The target, MORN repeat-containing protein 3 from Diabrotica: MPFFNRFDKTKISRTKQMEERTLKDGLRHTVFNTAKDKYVGDWKRNQKTGKGVLLTGDKDLYEGDFVDNYRHGFGVSAYYLPKHNVFALKYRGDWKNGKKEGRGLRVYPEVGFYIGHFKNGKRYGYGQMWYICGSFYDGDWVKDQREGLGLLVREDGNRYEGSW

The starting design, a 72-residue minibinder: MDLENATPEQREVIEEAIRIAKEKKARGELSDDPDEQFQQAAQIAFKLKAKNKGVDISAAFLLTAILRALQQ

Backbone model:
Amino acid sequence: MPFFNRFDKTKISRTKQMEERTLKDGLRHTVFNTAKDKYVGDWKRNQKTGKGVLLTGDKDLYEGDFVDNYRHGFGVSAYYLPKHNVFALKYRGDWKNGKKEGRGLRVYPEVGFYIGHFKNGKRYGYGQMWYICGSFYDGDWVKDQREGLGLLVREDGNRYEGSW
Amino acid sequence: MDLENATPEQREVIEEAIRIAKEKKARGELSDDPDEQFQQAAQIAFKLKAKNKGVDISAAFLLTAILRALQQ
Repeated sequence: MPFFNRFDKTKISRTKQMEERTLKDGLRHTVFNTAKDKYVGDWKRNQKTGKGVLLTGDKDLYEGDFVDNYRHGFGVSAYYLPKHNVFALKYRGDWKNGKKEGRGLRVYPEVGFYIGHFKNGKRYGYGQMWYICGSFYDGDWVKDQREGLGLLVREDGNRYEGSW
Repeated sequence: MDLENATPEQREVIEEAIRIAKEKKARGELSDDPDEQFQQAAQIAFKLKAKNKGVDISAAFLLTAILRALQQ
């Protein structure tokens, strides 16, 4: 189930080939290129809808569901690594109105990764964070901050339970 | 995943990440649930990045490499 093979910059022609194979007859097909954005997927009333792949001018790559031009439903996003000329996974999970929402996994480069709930693009509610140093946090989040009740386990096994 | 631009040090870390993931799969230790498998792959990637901080490679890249390899 890796979507990032389709996110590689060198595989843009494969994305176009898949567009030709997956689009229904006569309904939902246009490559849309405004402000260097490129979109392959379904359209309704001149808006992105259904399944699609979007590469923004900022080299953010998204594959997943759209509603009225917004990322909405389930989707995977990746960012471009110029040094290796590839896209690397950043987020897999739910989206609402263009923002991370609901449950997902997010990679924070050089910091760690989070699995849990999001609201308005920020970690919110219950979630777990594995840090690159080896620490692990299991608890509540509000607007990307550890807050409320939570357990922090350090890499040496020491634990702190408490309010954050 | 394009490895043509990888240094020998980067390639070694990538190959080790993939080996660890495939060994876990062979031992039946990887979940069949895609979300849990993502978590397991991310844990491998970040642990290996922590062991190899001197190598210019991101944990996100390692995670991507692991997930691609598990689809083989």

The site lies mostly on the target's strands, where the hydrophobic L89, L105, V107, F113, I115 and W130 share a surface with the positively charged R92. It also takes in the target's I132, its N-terminus, and the stretch from Y79 to A88, which loops through K83 and H84. The starting binder meets this surface mainly with its second and third helices.

The structures and binding outcomes here are all computed predictions, not measurements. Each trial makes one or more swaps in the best binder so far, the incumbent.

Binder Q39, in the second helix, rests against the target's I115 and W130. Should Q39K be considered a gain-of-binding variant? Yes, the predicted gain is large, and it becomes the incumbent. Lysine keeps the same partners, so the contacts alone don't explain the jump. Its long hydrocarbon stem may simply lie better along those hydrophobic side chains.

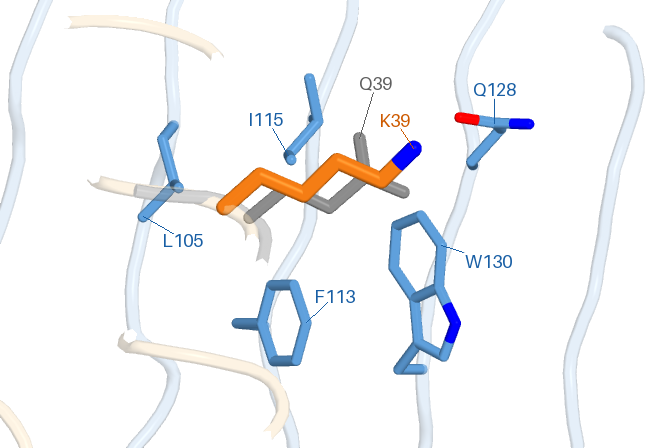
Q39K near target F113, I115 and W130, with the old side chain in gray, the new one in orange and the target's residues in blue. The close-ups each come from a single predicted structure, whose polar contacts are dashed; the description keeps to bonds found in a majority of the models.

Suppose someone swapped in K39F+F46N+A60F. Binder K39 touches target I115 and W130, binder F46 covers target V107, G112, F113 and I132, and binder A60 sits against target Y79. Would that be an upgrade? No, it is a large predicted downgrade, and the binder can no longer be placed reliably on the target. Losing a broad hydrophobic contact or crowding the interface with new rings could each do harm, but their effects can't be separated here.

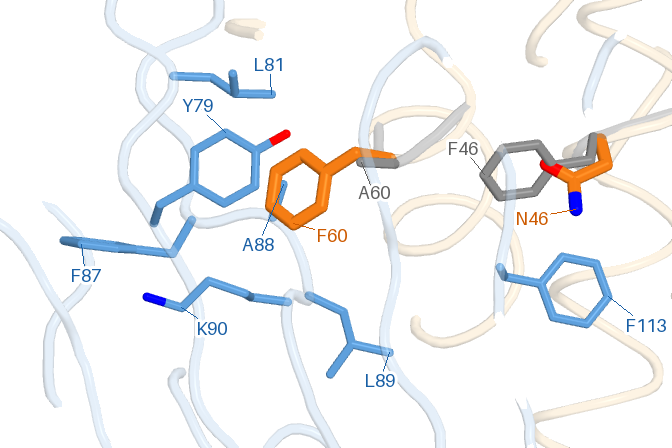
A60F and F46N, laid onto the earlier design's pose, with target Y79, L81, L89 and F113.

In the third helix, binder F61 leans on the target's L81, H84 and V86. Would F61I bind better or worse than the incumbent? Far better, by prediction, and the swap is kept alongside Q39K. Isoleucine retains only L81, but the binder's N-terminal segment now joins in: L3 lies against target H84, and the backbone of E4 hydrogen-bonds to that same histidine. The smaller side chain probably leaves room for this arrangement.

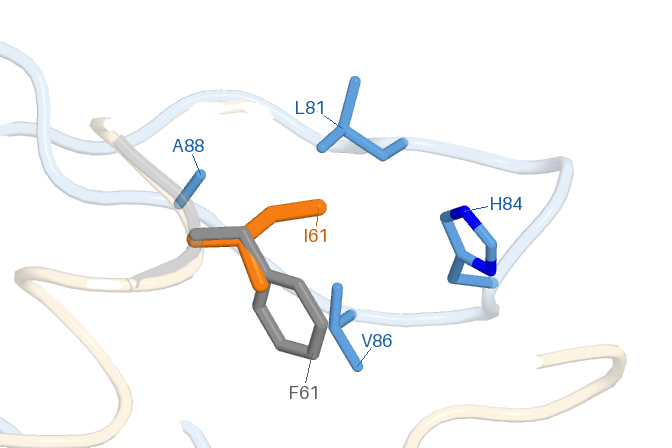
F61I beside target L81, H84, V86 and A88.

Binder D35 forms a salt bridge with target R92. Does D35R count as a gain of binding? No, the modelled loss is large. The bridge disappears, and the new arginine sits close to target R103, where like charges probably repel. Elsewhere, binder L3 and E4 let go of target H84, while binder I61 picks up H84 and V86.

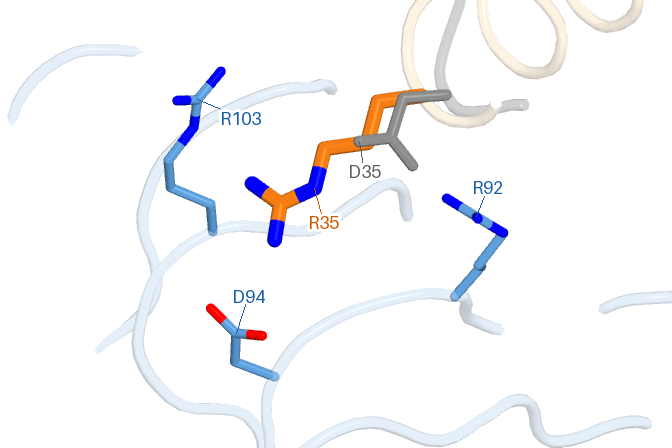
D35R with target R92, D94 and R103.

Binder V13, in the first helix, has no lasting contact with the target. Would swapping in V13L be an upgrade? No, the prediction is more of a wash, and the incumbent stays. Leucine doesn't engage the target either, and the binder seems to tolerate the extra bulk.

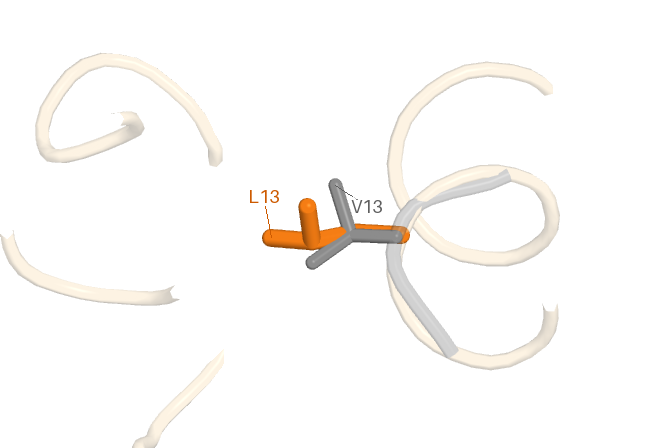
V13L, with no target residue close enough to be drawn.

D35E lengthens the binder acid that pairs with target R92. Would it bind better or worse? Neither: it is predicted to be about the same, so D35 remains. Glutamate lies against target R103 and makes its salt bridge there instead. With both arginines in reach, a negative charge appears able to use either.

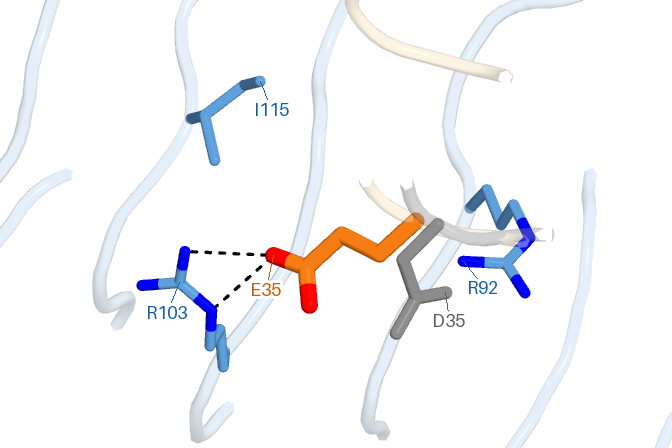
D35E with target R92, R103 and I115.

Binder N5, in the N-terminal loop, hydrogen-bonds to the backbone of target K83. Is N5T a gain-of-binding variant? No, it is expected to lose binding. Threonine gives up that bond and only grazes target H84. Binder L3 and E4 lose H84, while binder I61 gains target H84 and V86. The asparagine may be a tether that holds its neighbors in place.

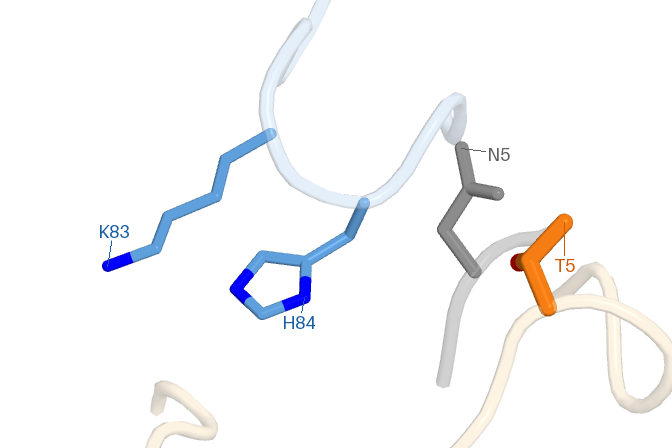
N5T next to target K83 and H84.

Now take D35T+A50I+L67P. In the incumbent, D35 pairs with target R92, A50 brushes target I132, and L67 rests on target L89. Would this be an upgrade? No, it is a steep computed downgrade. Binder I50 makes fuller contact with I132, but T35 trades the salt bridge for a hydrogen bond and P67 loses its hold on the target. Binder Q43 and F46 also lose target F113 and V107, respectively. Proline in a helix is a natural suspect, since it cannot donate a backbone hydrogen bond, though this trial doesn't isolate it.

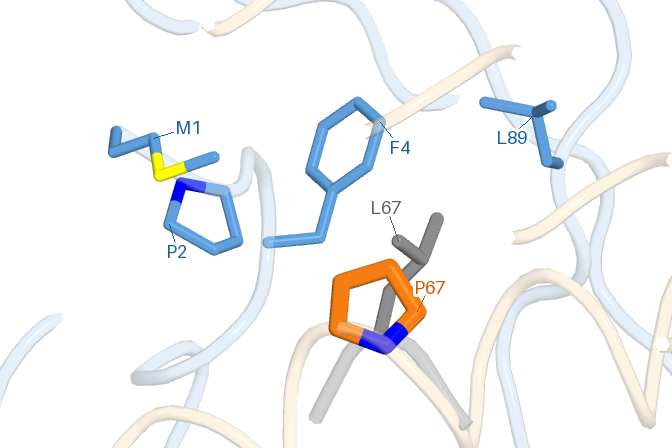
L67P with target M1, P2, F4 and L89.

A50L on its own enlarges the binder alanine that skims target I132. Is the result better or worse than the incumbent? Predicted binding is worse. Leucine settles against target C133 instead, which suggests that a longer side chain overshoots the space beside I132.

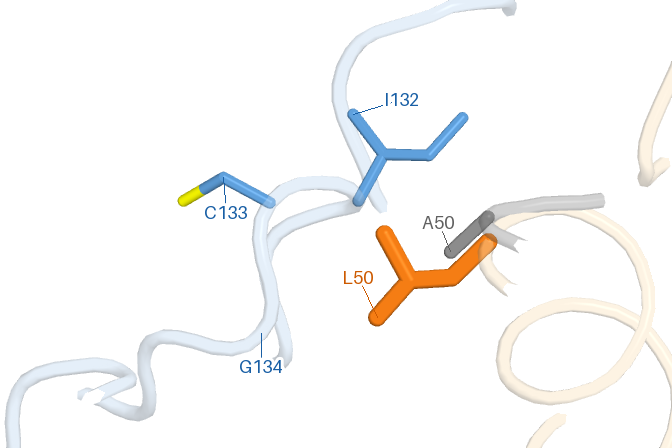
A50L near target I132, C133 and G134.

N5I puts a hydrophobic side chain where the binder hydrogen-bonds to the backbone of target K83. Should that be considered a gain? No, it is a predicted loss. Isoleucine finds target H84 and N85, and binder I61 also reaches H84, but the K83 bond is gone, as are the contacts of binder L3 and E4 with H84. Threonine lost those too, strengthening the idea that asparagine's hydrogen bond organizes this segment.

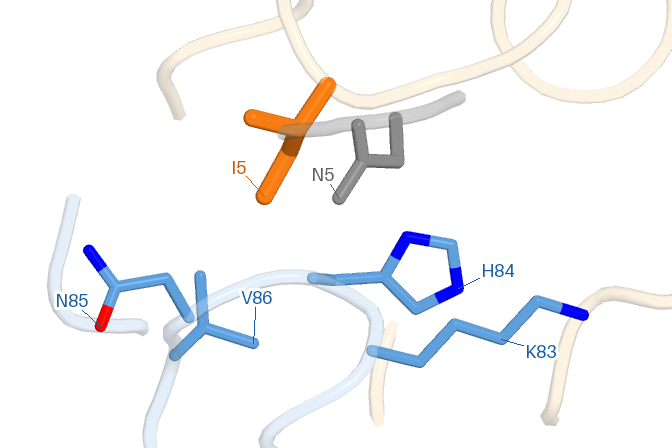
N5I with target K83, H84, N85 and V86.

Binder K49 lies against target I132. Suppose it became K49N: would binding get an upgrade? No, the modelled downgrade is large. Asparagine hardly reaches I132. The likely value of lysine here is its long nonpolar stem, which a short, polar side chain can't replace.

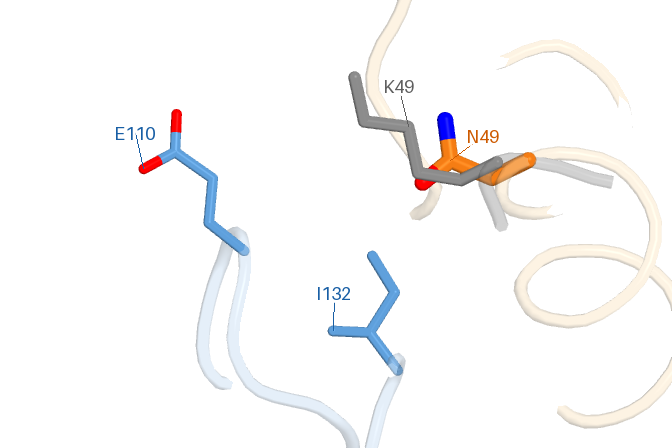
K49N with target E110 and I132.

Binder S58, in the loop before the third helix, makes only glancing contact with target Y79, P109 and E110. Would S58F bind better or worse? Far worse, according to the prediction. The ring does press against target L81 and E110, but it may crowd a spot suited to a small residue, or shield the glutamate's charge from water.

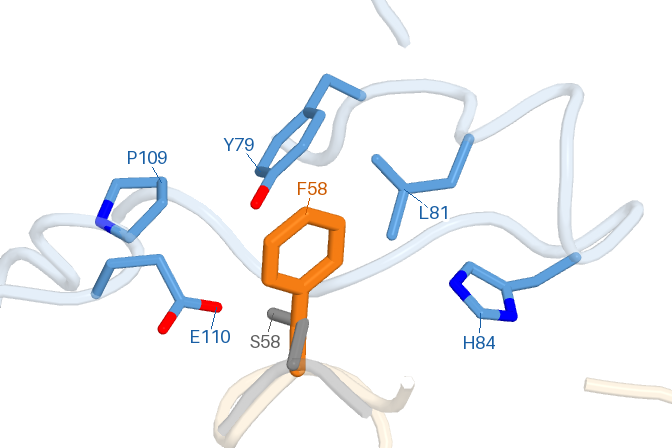
S58F among target Y79, L81, P109 and E110.

Binder F46 spans the target's V107, G112, F113 and I132. Does F46I qualify as a gain-of-binding variant? No, computed binding falls sharply. Isoleucine keeps F113 and I132 and adds target W130, but leaves V107 and G112. Other contacts rearrange: binder A45 and A59 meet target F113 as Q43 loses it, and binder K39 hydrogen-bonds to target Q128. A flat ring can lie close over a glycine, and branched isoleucine probably can't match that fit.

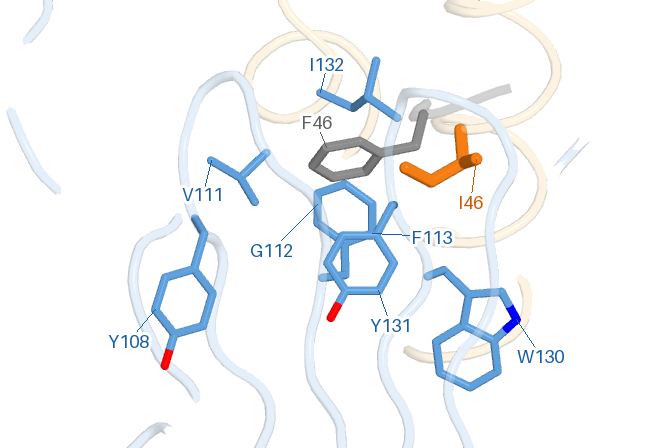
F46I with target G112, F113, W130 and I132.

V13L+Q37L+I57L changes binder residues in the first helix, the second helix and a loop, none in regular contact with the target. Would that be an upgrade? Yes, it is a predicted upgrade, and all three swaps enter the incumbent. The leucines don't engage the target either, though binder T64 gains target A88 and binder F38 loses target L105. The benefit may come through the binder's own fold, but the contacts don't settle it. V13L was neutral alone, which points to the other swaps or to the combination.

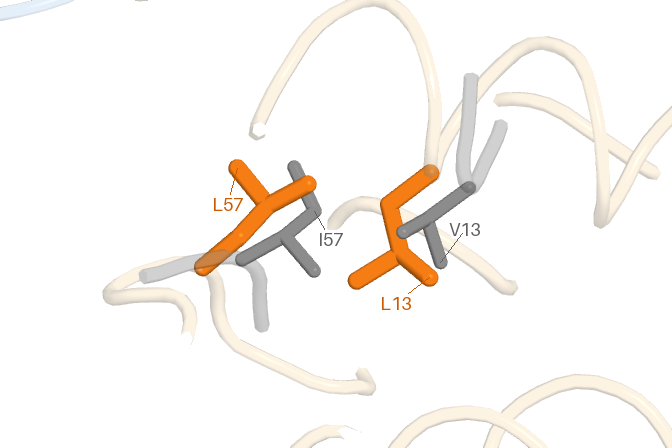
I57L and V13L, with no target residue near enough to be drawn.

Binder I61 touches target L81, and I61F would restore the original ring. Would that bind better or worse than the new incumbent? It is predicted to be far worse. Phenylalanine reclaims target H84 and V86, and binder L3 loses both. The backbone-to-backbone bond with H84 passes from binder E4 to D2. This supports the idea that the ring competes with L3 for the same patch.

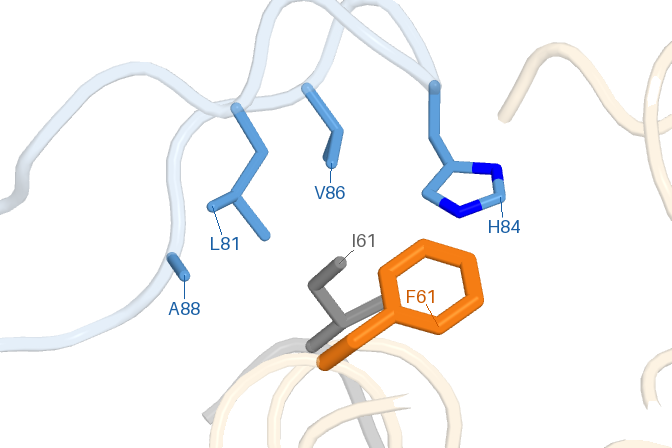
I61F beside target L81, H84, V86 and A88.

Binder F38 rests on target L89 and R92, while binder K53 and L67 lightly touch target I132 and L89, respectively. Should F38K+K53L+L67I be considered a gain? No, it brings a large predicted loss, with no trustworthy placement of the binder. Replacing an aromatic ring with a positive charge beside R92 is a plausible cause, although the other swaps may contribute.

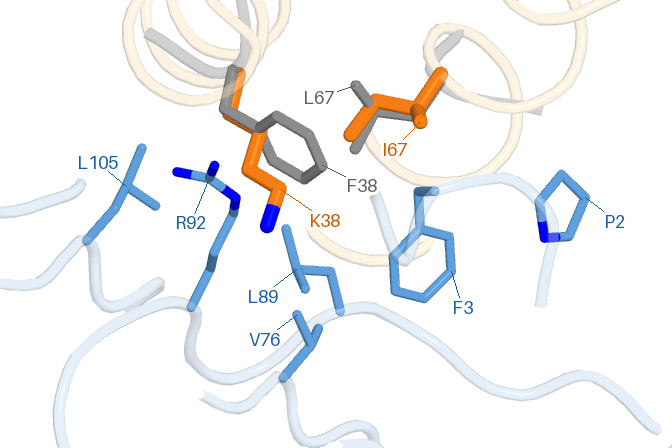
F38K and L67I, laid onto the earlier design's pose, with target P2, L89, R92 and L105.

Suppose the swaps are D2F+D35T+L63F. Binder D2 just reaches target H84 and V86, binder D35 bridges to target R92, and binder L63 sits on target L89. Is that an upgrade? No, it is a major downgrade in modelled binding. F2 settles on V86, T35 keeps only a hydrogen bond to R92, and F63 spreads over target L89, L105 and V107. Binder L67 gains L89 as F38 loses it. The missing charge or a displaced F38 could be responsible. Both variants containing D35T fare badly, but neither tests it alone.

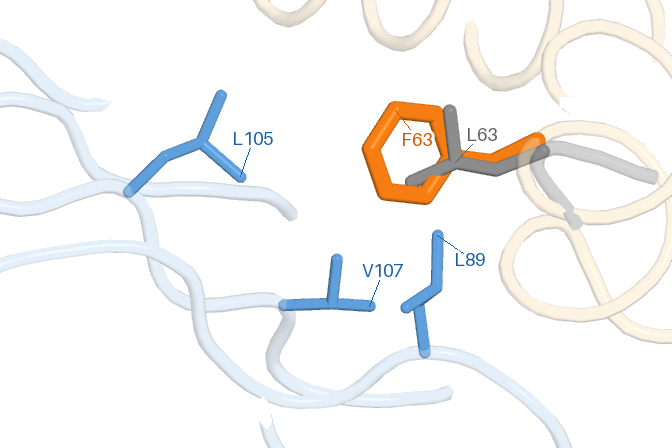
L63F with target L89, L105 and V107.

Binder A6 makes faint contact with target H84. Would A6H bind better or worse? Worse, by prediction. The new histidine lies against H84 and hydrogen-bonds to it, and binder I61 touches it too. However, binder L3 loses target H84 and V86, and E4 loses its backbone pairing with H84. The new contacts seem to be worth less than those they displace.

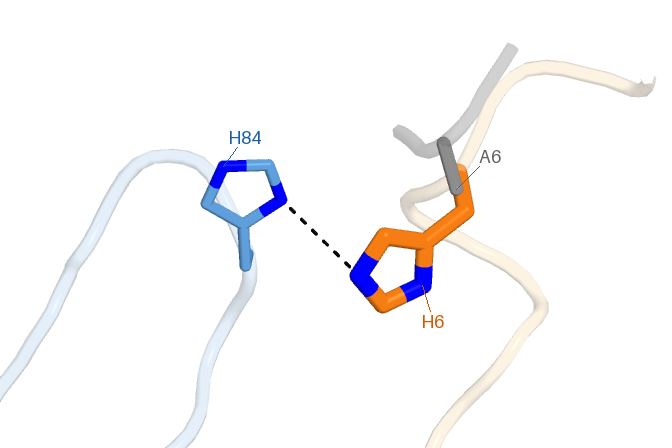
A6H next to target H84.

The best design overall carries V13L+Q37L+Q39K+I57L+F61I. It is predicted to bind far better than the start, with a confidently modelled interface.

Its sequence: MDLENATPEQRELIEEAIRIAKEKKARGELSDDPDELFKQAAQIAFKLKAKNKGVDLSAAILLTAILRALQQ

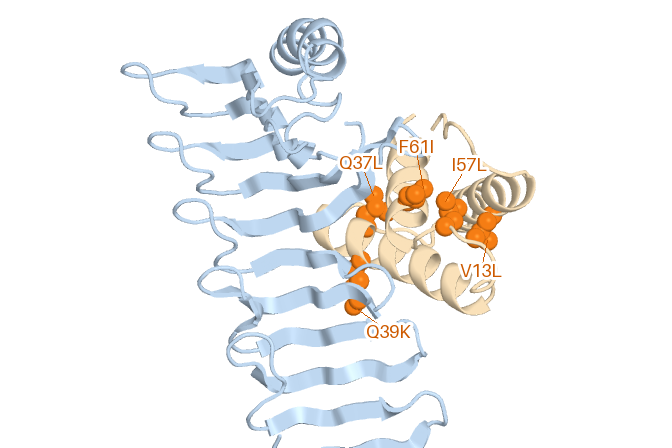
The whole final complex, with the target in pale blue, the binder in pale orange and the side chains that differ from the start as orange spheres.

Across the target's hydrophobic surface, the predictions favor side chains of a particular shape and reach. They prefer a flat ring at binder position 46, over target V107, G112, F113 and I132. They also prefer lysine to a shorter amide at position 39, against target I115 and W130, and at 49, against I132. Near target R92 and R103, binder position 35 does best with an acid, either aspartate or glutamate. The best design also keeps F38 and L63 on target L89, A60 on target Y79, T64 bonded to the backbone of L89 and D56 paired with target K83, though none of these is tested alone.

Around target H84, the predictions favor leaving room for the binder's N-terminal segment. That means isoleucine over phenylalanine at 61, a small residue at 6 and asparagine at 5, with L3 covering target H84 and V86 and E4 pairing with the H84 backbone. Away from the interface, leucines at binder positions 13, 37 and 57 are favored as a set.

The predictions disfavor a positive charge at binder position 35, extra bulk at 50 or 58 and, less certainly, proline in the third helix. Several losing variants make new contacts while giving up existing ones, so judge a swap on this target by what it displaces as well as by what it touches.